Interviewer: The target is a bacterial DUF2185 domain-containing protein: MNVDPNRKAYVCIHVFDNTRPINLVSRPDGDWCFLCGEEHDDDASQYRVVGIGHLFDRDNSLLELKDLQPDWEAERAAPRGAWLRTRCEFDD

The starting nanobody, numbered sequentially along its chain, is: EVQLVESGGGLVQPGRSLTLSCAASGFISSILGMGWYRQAPGKQRELVAAIIARMPFQADSVKGRFTISRDNAKNSIYLQMNSLRPEDTALYYCAADGKYEPPLYWGQGTQVTVSS

Here is the predicted structure of the unmutated complex.
């Protein structure tokens, strides 16, 4: 499945500023979130919206996640490491 | 297209509560997320609360007093505003971000006035 490169995705500020690698990709409710996988302040200012195509261009190891299903997530311990896919956990 | 309709504003005394509602209609499958902004006279519009990836967030100025929630069956978000203060007086806007360009959708706003 191809993802439209103009689709918007959430990123954490550390991914946006490129100060941490992308180690967690999540699809809550079919949205796309590209995250560093570490703790953040619980504040909306810690997130940005970007066109998803820029993220795939930046890190081509993400291309293997194009088929990540809605309500699933993928996590890795380090950049270019193996992805572990699990269902998203929702509170409530 | 997407339309957003706010309701629930009014004139209240300090310390009282209000609940704002925002119902989305139209092409709602195109919505990425929704939130509340406010604009007081002479000030810039500021984010009050948003739901991002199922997570609720509130601005520091309202943390502990305001709570955002969502009812997916009604395609609506709500803002529960407790312990209202005069500085909360503003026009409150519902906003929705689209999954693709084009830009944010805005409601027309609902006025909240907190005055003795």
């Amino acid at each position: 499945m191809n993802v439209d490169p103009n689709r918007k995705a959430y990123v954490c500020i550390h991914v946006f500023d490129n100060t941490r690698p992308i180690n967690l990709v999540s699809r809550p409710d079919g949205d796309w979130c590209f995250l560093c996988g570490e703790e953040h302040d619980d504040d909306a200012s810690q997130y940005r919206v970007v066109g998803i195509g820029h993220l795939f261009d930046r890190d081509n190891s993400l291309l293997e996640l194009k088929d990540l299903q809605p309500d699933w997530e993928a996590e890795r311990a380090a950049p270019r490491g193996a992805w572990l896919r699990t269902r998203c956990e929702f509170d409530d | 297209e997407v339309q957003l309709v706010e309701s629930g504003g009014g004139l209240v005394q300090p310390g009282r509560s209000l609940t704002l509602s925002c119902a989305a209609s139209g092409f709602i499958s195109s919505i990425l997320g929704m939130g509340w902004y406010r604009q007081a006279p002479g000030k810039q519009r500021e984010l009050v609360a948003a739901i991002i990836a199922r997570m609720p967030f509130q601005a520091d100025s309202v943390k502990g007093r305001f709570t955002i929630s969502r009812d997916n069956a009604k395609n609506s978000i709500y803002l529960q505003m407790n312990s209202l203060r005069p500085e909360d007086t503003a026009l409150y806007y519902c906003a929705a971000d689209g999954k693709y360009e084009p830009p944010l959708y805005w409601g027309q706003g609902t006025q909240v006035t907190v005055s003795s």

Designer: All structures and binding effects here are computed predictions, not experimental measurements.

Interviewer: Does the binder mutation D97->Y push affinity up or down?

Designer: Down, by prediction. D97, in CDR3, forms a salt bridge with the target's K8. Tyrosine removes the negative charge and adds a bulky ring, so losing that pairing is a likely cause, though the variant has no reliable pose to inspect. D97 stays.

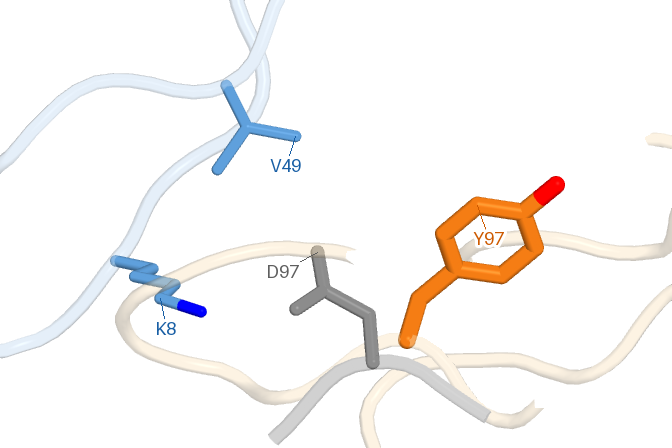
D97->Y laid onto the parent's pose, with the old side chain gray, the new one orange, and target residues K8 and V49 blue. Dashes in these pictures mark polar contacts in a single prediction; the text follows the consensus of the predictions, so the two can differ.

Interviewer: Does L32->R gain or lose affinity relative to the parent sequence?

Designer: It loses predicted affinity. L32, in CDR1, rests against the target's Y10 and D31. Arginine might look like a partner for that aspartate, but the variant cannot be placed with confidence. The spot may suit a compact, nonpolar side chain better.

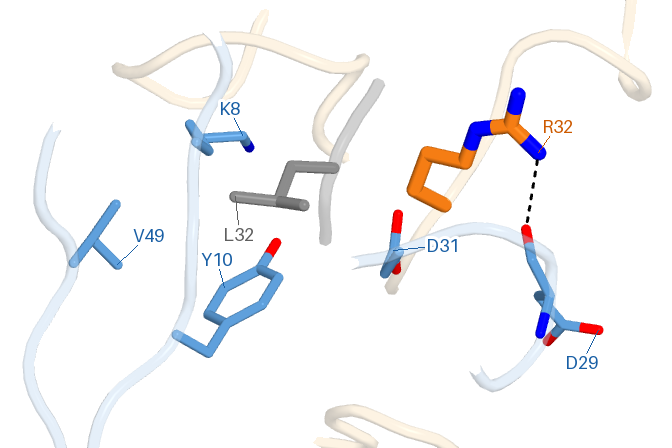
L32->R with target residues K8, Y10, D29, D31 and V49.

Interviewer: If the E101->D variant were made, would it lose grip on the target?

Designer: Yes, its grip is expected to loosen. E101, in CDR3, only grazes the target's K8. Aspartate keeps the charge on a shorter side chain, so reach may matter, but its position is uncertain and such a faint contact explains little.

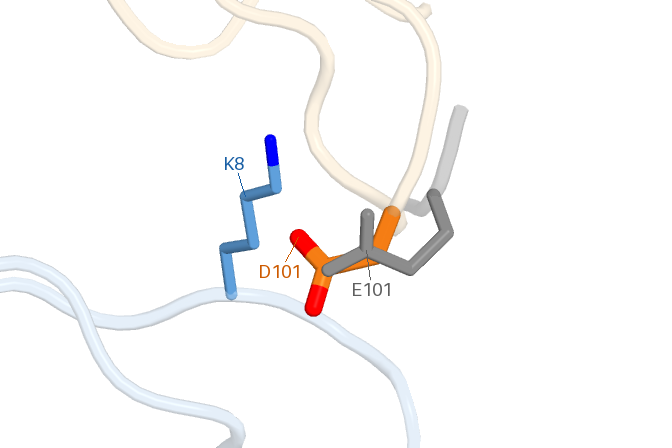
E101->D beside the target's K8.

Interviewer: I only want variants that improve binding. Does I52->L qualify?

Designer: It doesn't; predicted binding goes down. I52, in CDR2, nestles against the target's Y10, A44 and Y47. Leucine is just as large and similarly hydrophobic, yet yields no dependable pose. It branches farther from the backbone, which suggests that shape matters here.

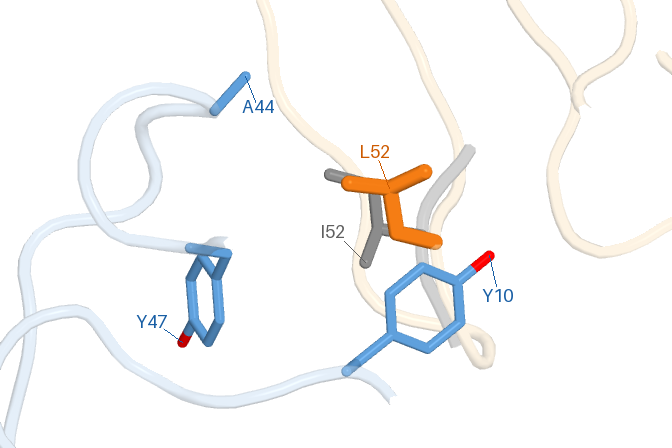
I52->L among target residues Y10, A44 and Y47.

Interviewer: E101->Q: keep or toss, binding-wise?

Designer: Toss; modelled binding worsens. Glutamine keeps the length of glutamate but drops its charge near the target's K8. Taken with the aspartate result, this hints that both reach and charge count, although no trustworthy pose is available to support that.

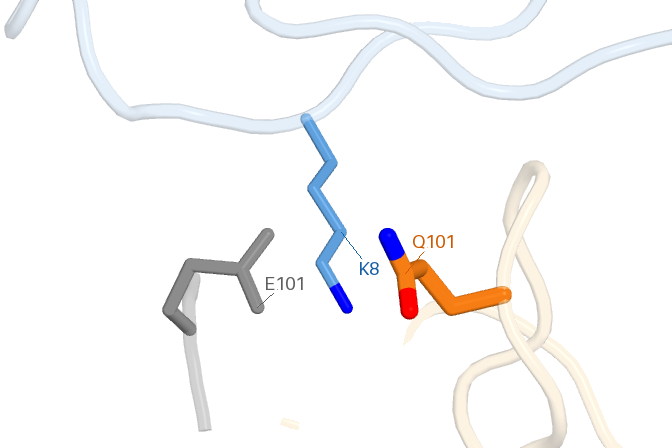
E101->Q laid onto the parent's pose, with the target's K8.

Interviewer: Is R54->F better, worse or the same as the parent sequence?

Designer: Worse, in the prediction. R54, in CDR2, lies against the target's D29 and F90 and forms a salt bridge with D29. Phenylalanine could in principle pair with the F90 ring, but it cannot replace the charge, and how this variant sits is unresolved.

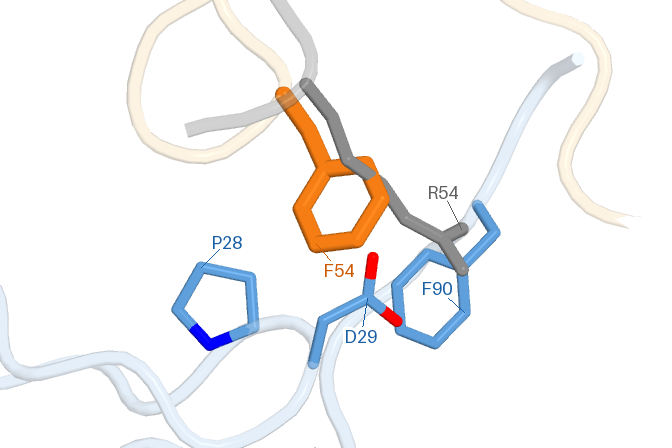
R54->F with target residues P28, D29 and F90.

Interviewer: Does R54->M move affinity up or down?

Designer: Computed affinity goes down. Methionine resembles the flexible stalk of arginine without the charged tip that meets the target's D29. No clear pose emerges, but the missing salt bridge is again a plausible reason. The parent sequence is still the starting one.

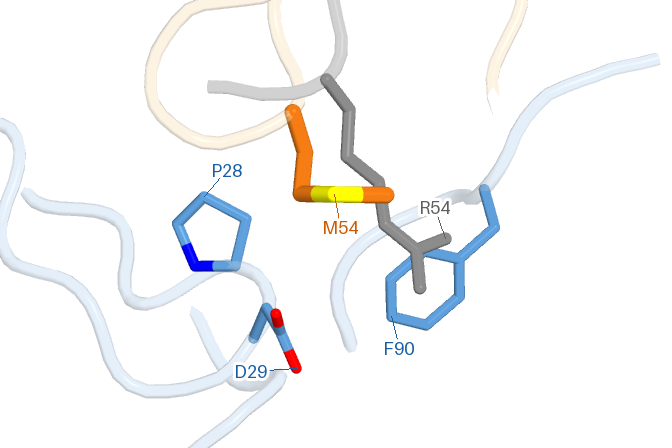
R54->M with target residues P28, D29 and F90.

Interviewer: Does F57->L lose or gain affinity?

Designer: It gains a great deal of predicted affinity and becomes the parent sequence. At this CDR2 position, leucine touches the same target residues as phenylalanine: D42, D43, A44 and Y47. The differences appear nearby. The binder's framework L47 now meets the target's A44, and the binder's Q58 makes a backbone-to-backbone hydrogen bond with that same alanine. The smaller side chain probably lets the surfaces settle closer, even though the binder's D60 ends up near the like-charged target D43.

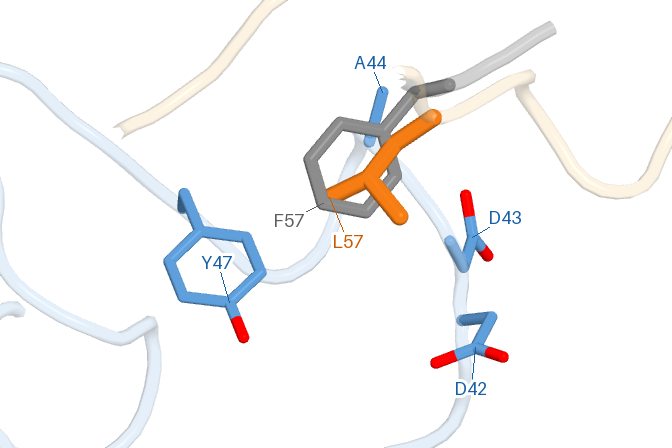
F57->L with target residues D42, D43, A44 and Y47.

Interviewer: On this parent sequence, would L32->R loosen the binder's grip?

Designer: Yes, its modelled grip loosens sharply. L32 now contacts the target's K8, Y10, D31 and V49, with a backbone hydrogen bond to Y10. With arginine there is again no convincing placement. A long, positive side chain may fit poorly between a lysine and hydrophobic neighbours.

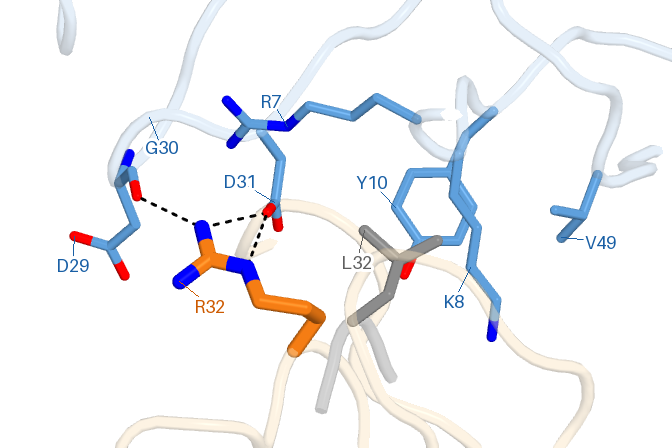
L32->R with target residues including K8, Y10, D31 and V49.

Interviewer: Does P103->G qualify as an improvement?

Designer: It qualifies; predicted binding goes up, and the mutation is carried forward. P103, in CDR3, has no lasting contact with the target. With glycine there, both G103 and the binder's E101 make backbone hydrogen bonds to the target's K8. Removing proline's rigid ring plausibly lets the loop adjust around that lysine. This seems to outweigh two losses: a salt bridge from binder R54 to target D92, and contact between binder Y100 and target N6.

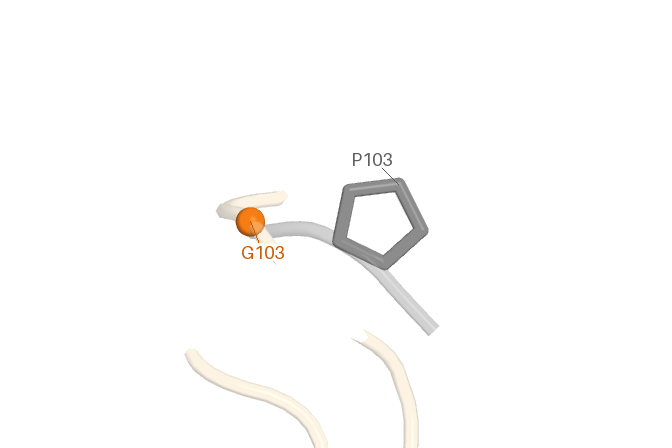
P103->G, with no target residue close enough to be drawn.

Interviewer: L57->Y: keep or toss?

Designer: Toss; computed binding gets far worse. L57 fits against the target's loop from D42 to A44 and against Y47, whereas the tyrosine variant has no well-defined position. Like the original phenylalanine, tyrosine has an aromatic ring that may be too bulky for a close approach.

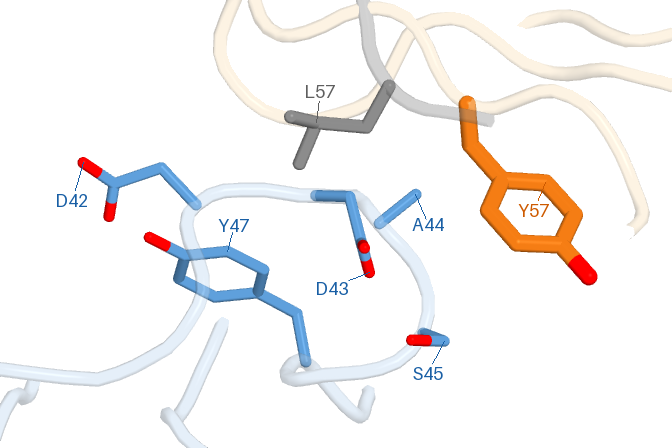
L57->Y with target residues D42, D43, A44, S45 and Y47.

Interviewer: Is L32->F better, worse or the same for binding?

Designer: Far worse, as predicted. Phenylalanine still touches the target's K8, Y10, D31 and V49, and it adds A9. However, the backbone hydrogen bond to Y10 disappears, and the binder's D97 loses contact with the target's V49. The ring may wedge the surfaces apart, so touching more residues need not mean a better fit. L32 stays.

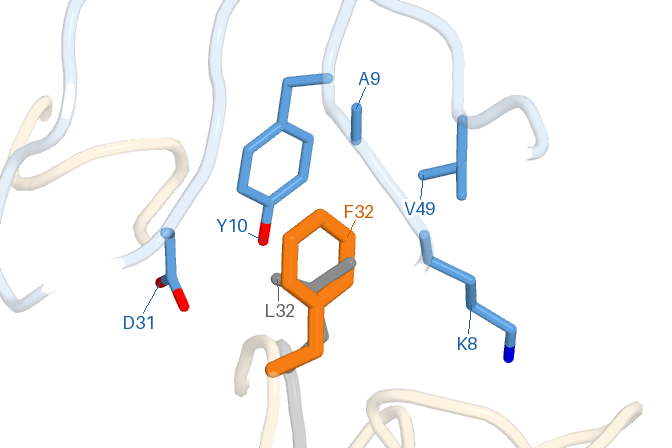
L32->F with target residues K8, A9, Y10, D31 and V49.

Interviewer: Which way does A59->I push affinity in this round?

Designer: Up, by prediction, so it joins the parent sequence. A59, in CDR2, only brushes the target's D43 and A44. Isoleucine brushes those and S45 too. A larger side chain may cover a little more of this loop, but such light contacts do not fully explain the gain.

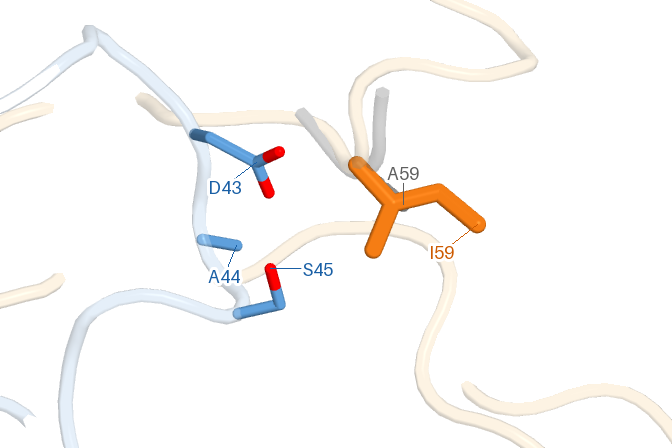
A59->I with target residues D43, A44 and S45.

Interviewer: Does R54->Y gain or lose affinity against that parent sequence?

Designer: It is predicted to lose affinity. Tyrosine keeps the contact with the target's F90 but gives up D29, salt bridge included. The binder's neighbouring M55 also comes away from the target's Y47. Aromatic contact alone seems a poor exchange for what arginine provides.

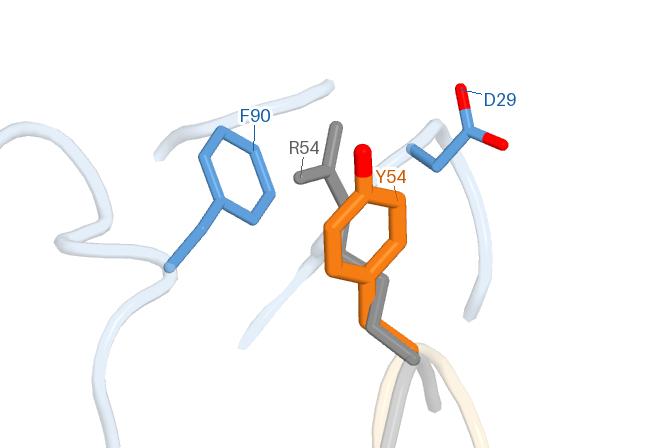
R54->Y with target residues D29 and F90.

Interviewer: Would R54->M, on the current parent sequence, lose grip?

Designer: Yes, its grip is expected to weaken. Methionine lies against the target's P28 and D29, but it loses arginine's contact with F90 and cannot form the salt bridge. Every replacement tried here lacks the positive charge, which points to the D29 pairing as the common loss.

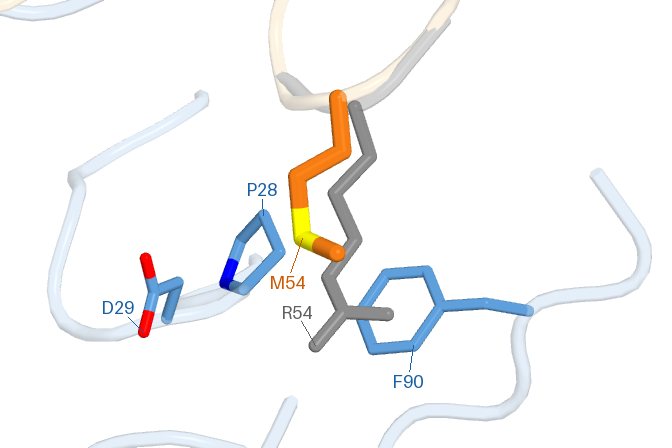
R54->M beside target residues P28, D29 and F90.

Interviewer: With I59 in place, does L57->Y qualify as an improvement?

Designer: It doesn't; predicted binding drops steeply. Tyrosine retains leucine's contacts with the target's D42, D43 and A44 but loses Y47. The backbone hydrogen bond between binder Q58 and target A44 also goes. That bond is absent with phenylalanine too, supporting the idea that a ring here holds the two backbones apart.

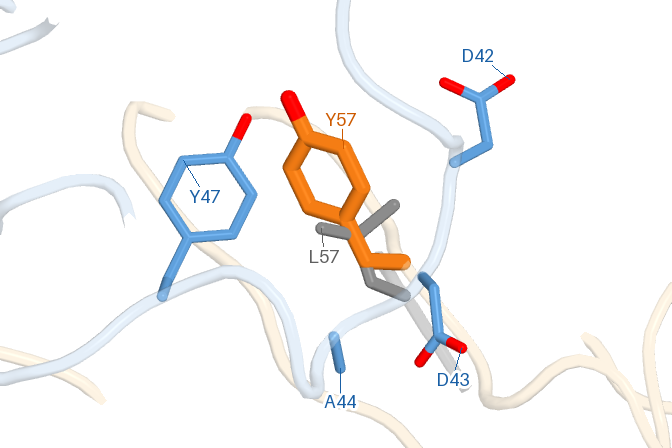
L57->Y with target residues D42, D43, A44 and Y47.

Interviewer: Which design ranks highest overall?

Designer: The one carrying F57->L, P103->G and A59->I. It is predicted to bind far better than the start, with a confidently modelled interface. Its sequence is: EVQLVESGGGLVQPGRSLTLSCAASGFISSILGMGWYRQAPGKQRELVAAIIARMPLQIDSVKGRFTISRDNAKNSIYLQMNSLRPEDTALYYCAADGKYEPGLYWGQGTQVTVSS

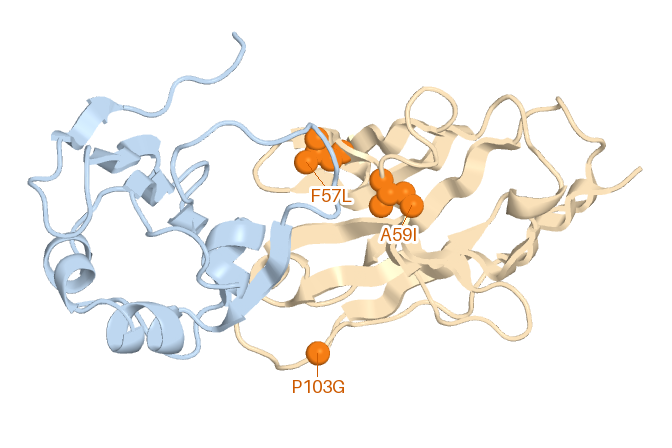
The whole final complex, with the target pale blue, the binder pale orange, and side chains that differ from the start as orange spheres.

Interviewer: What does this target want from a binder?

Designer: The predictions favor aliphatic side chains of the right shape at three binder positions. L32 sits against the target's K8, Y10, D31 and V49, I52 against its Y10, A44 and Y47, and L57 against its Y47 and the loop from D42 to A44. Leucine at 57 appears to leave room for binder Q58 to bond with that loop's backbone, and isoleucine is preferred over alanine at nearby position 59.

They also favor two charge pairs: binder R54 with target D29, and binder D97 with target K8. The same lysine takes backbone hydrogen bonds from the binder's G98, K99, E101 and G103, so glycine at 103 seems to suit it better than proline. Glutamate remains the preferred residue at 101.

The changes to avoid, on these predictions, are aromatic rings at binder positions 32 and 57, arginine at 32, and uncharged replacements at 54 or 97. Even conservative swaps, such as leucine at 52 or aspartate or glutamine at 101, lower the expected affinity.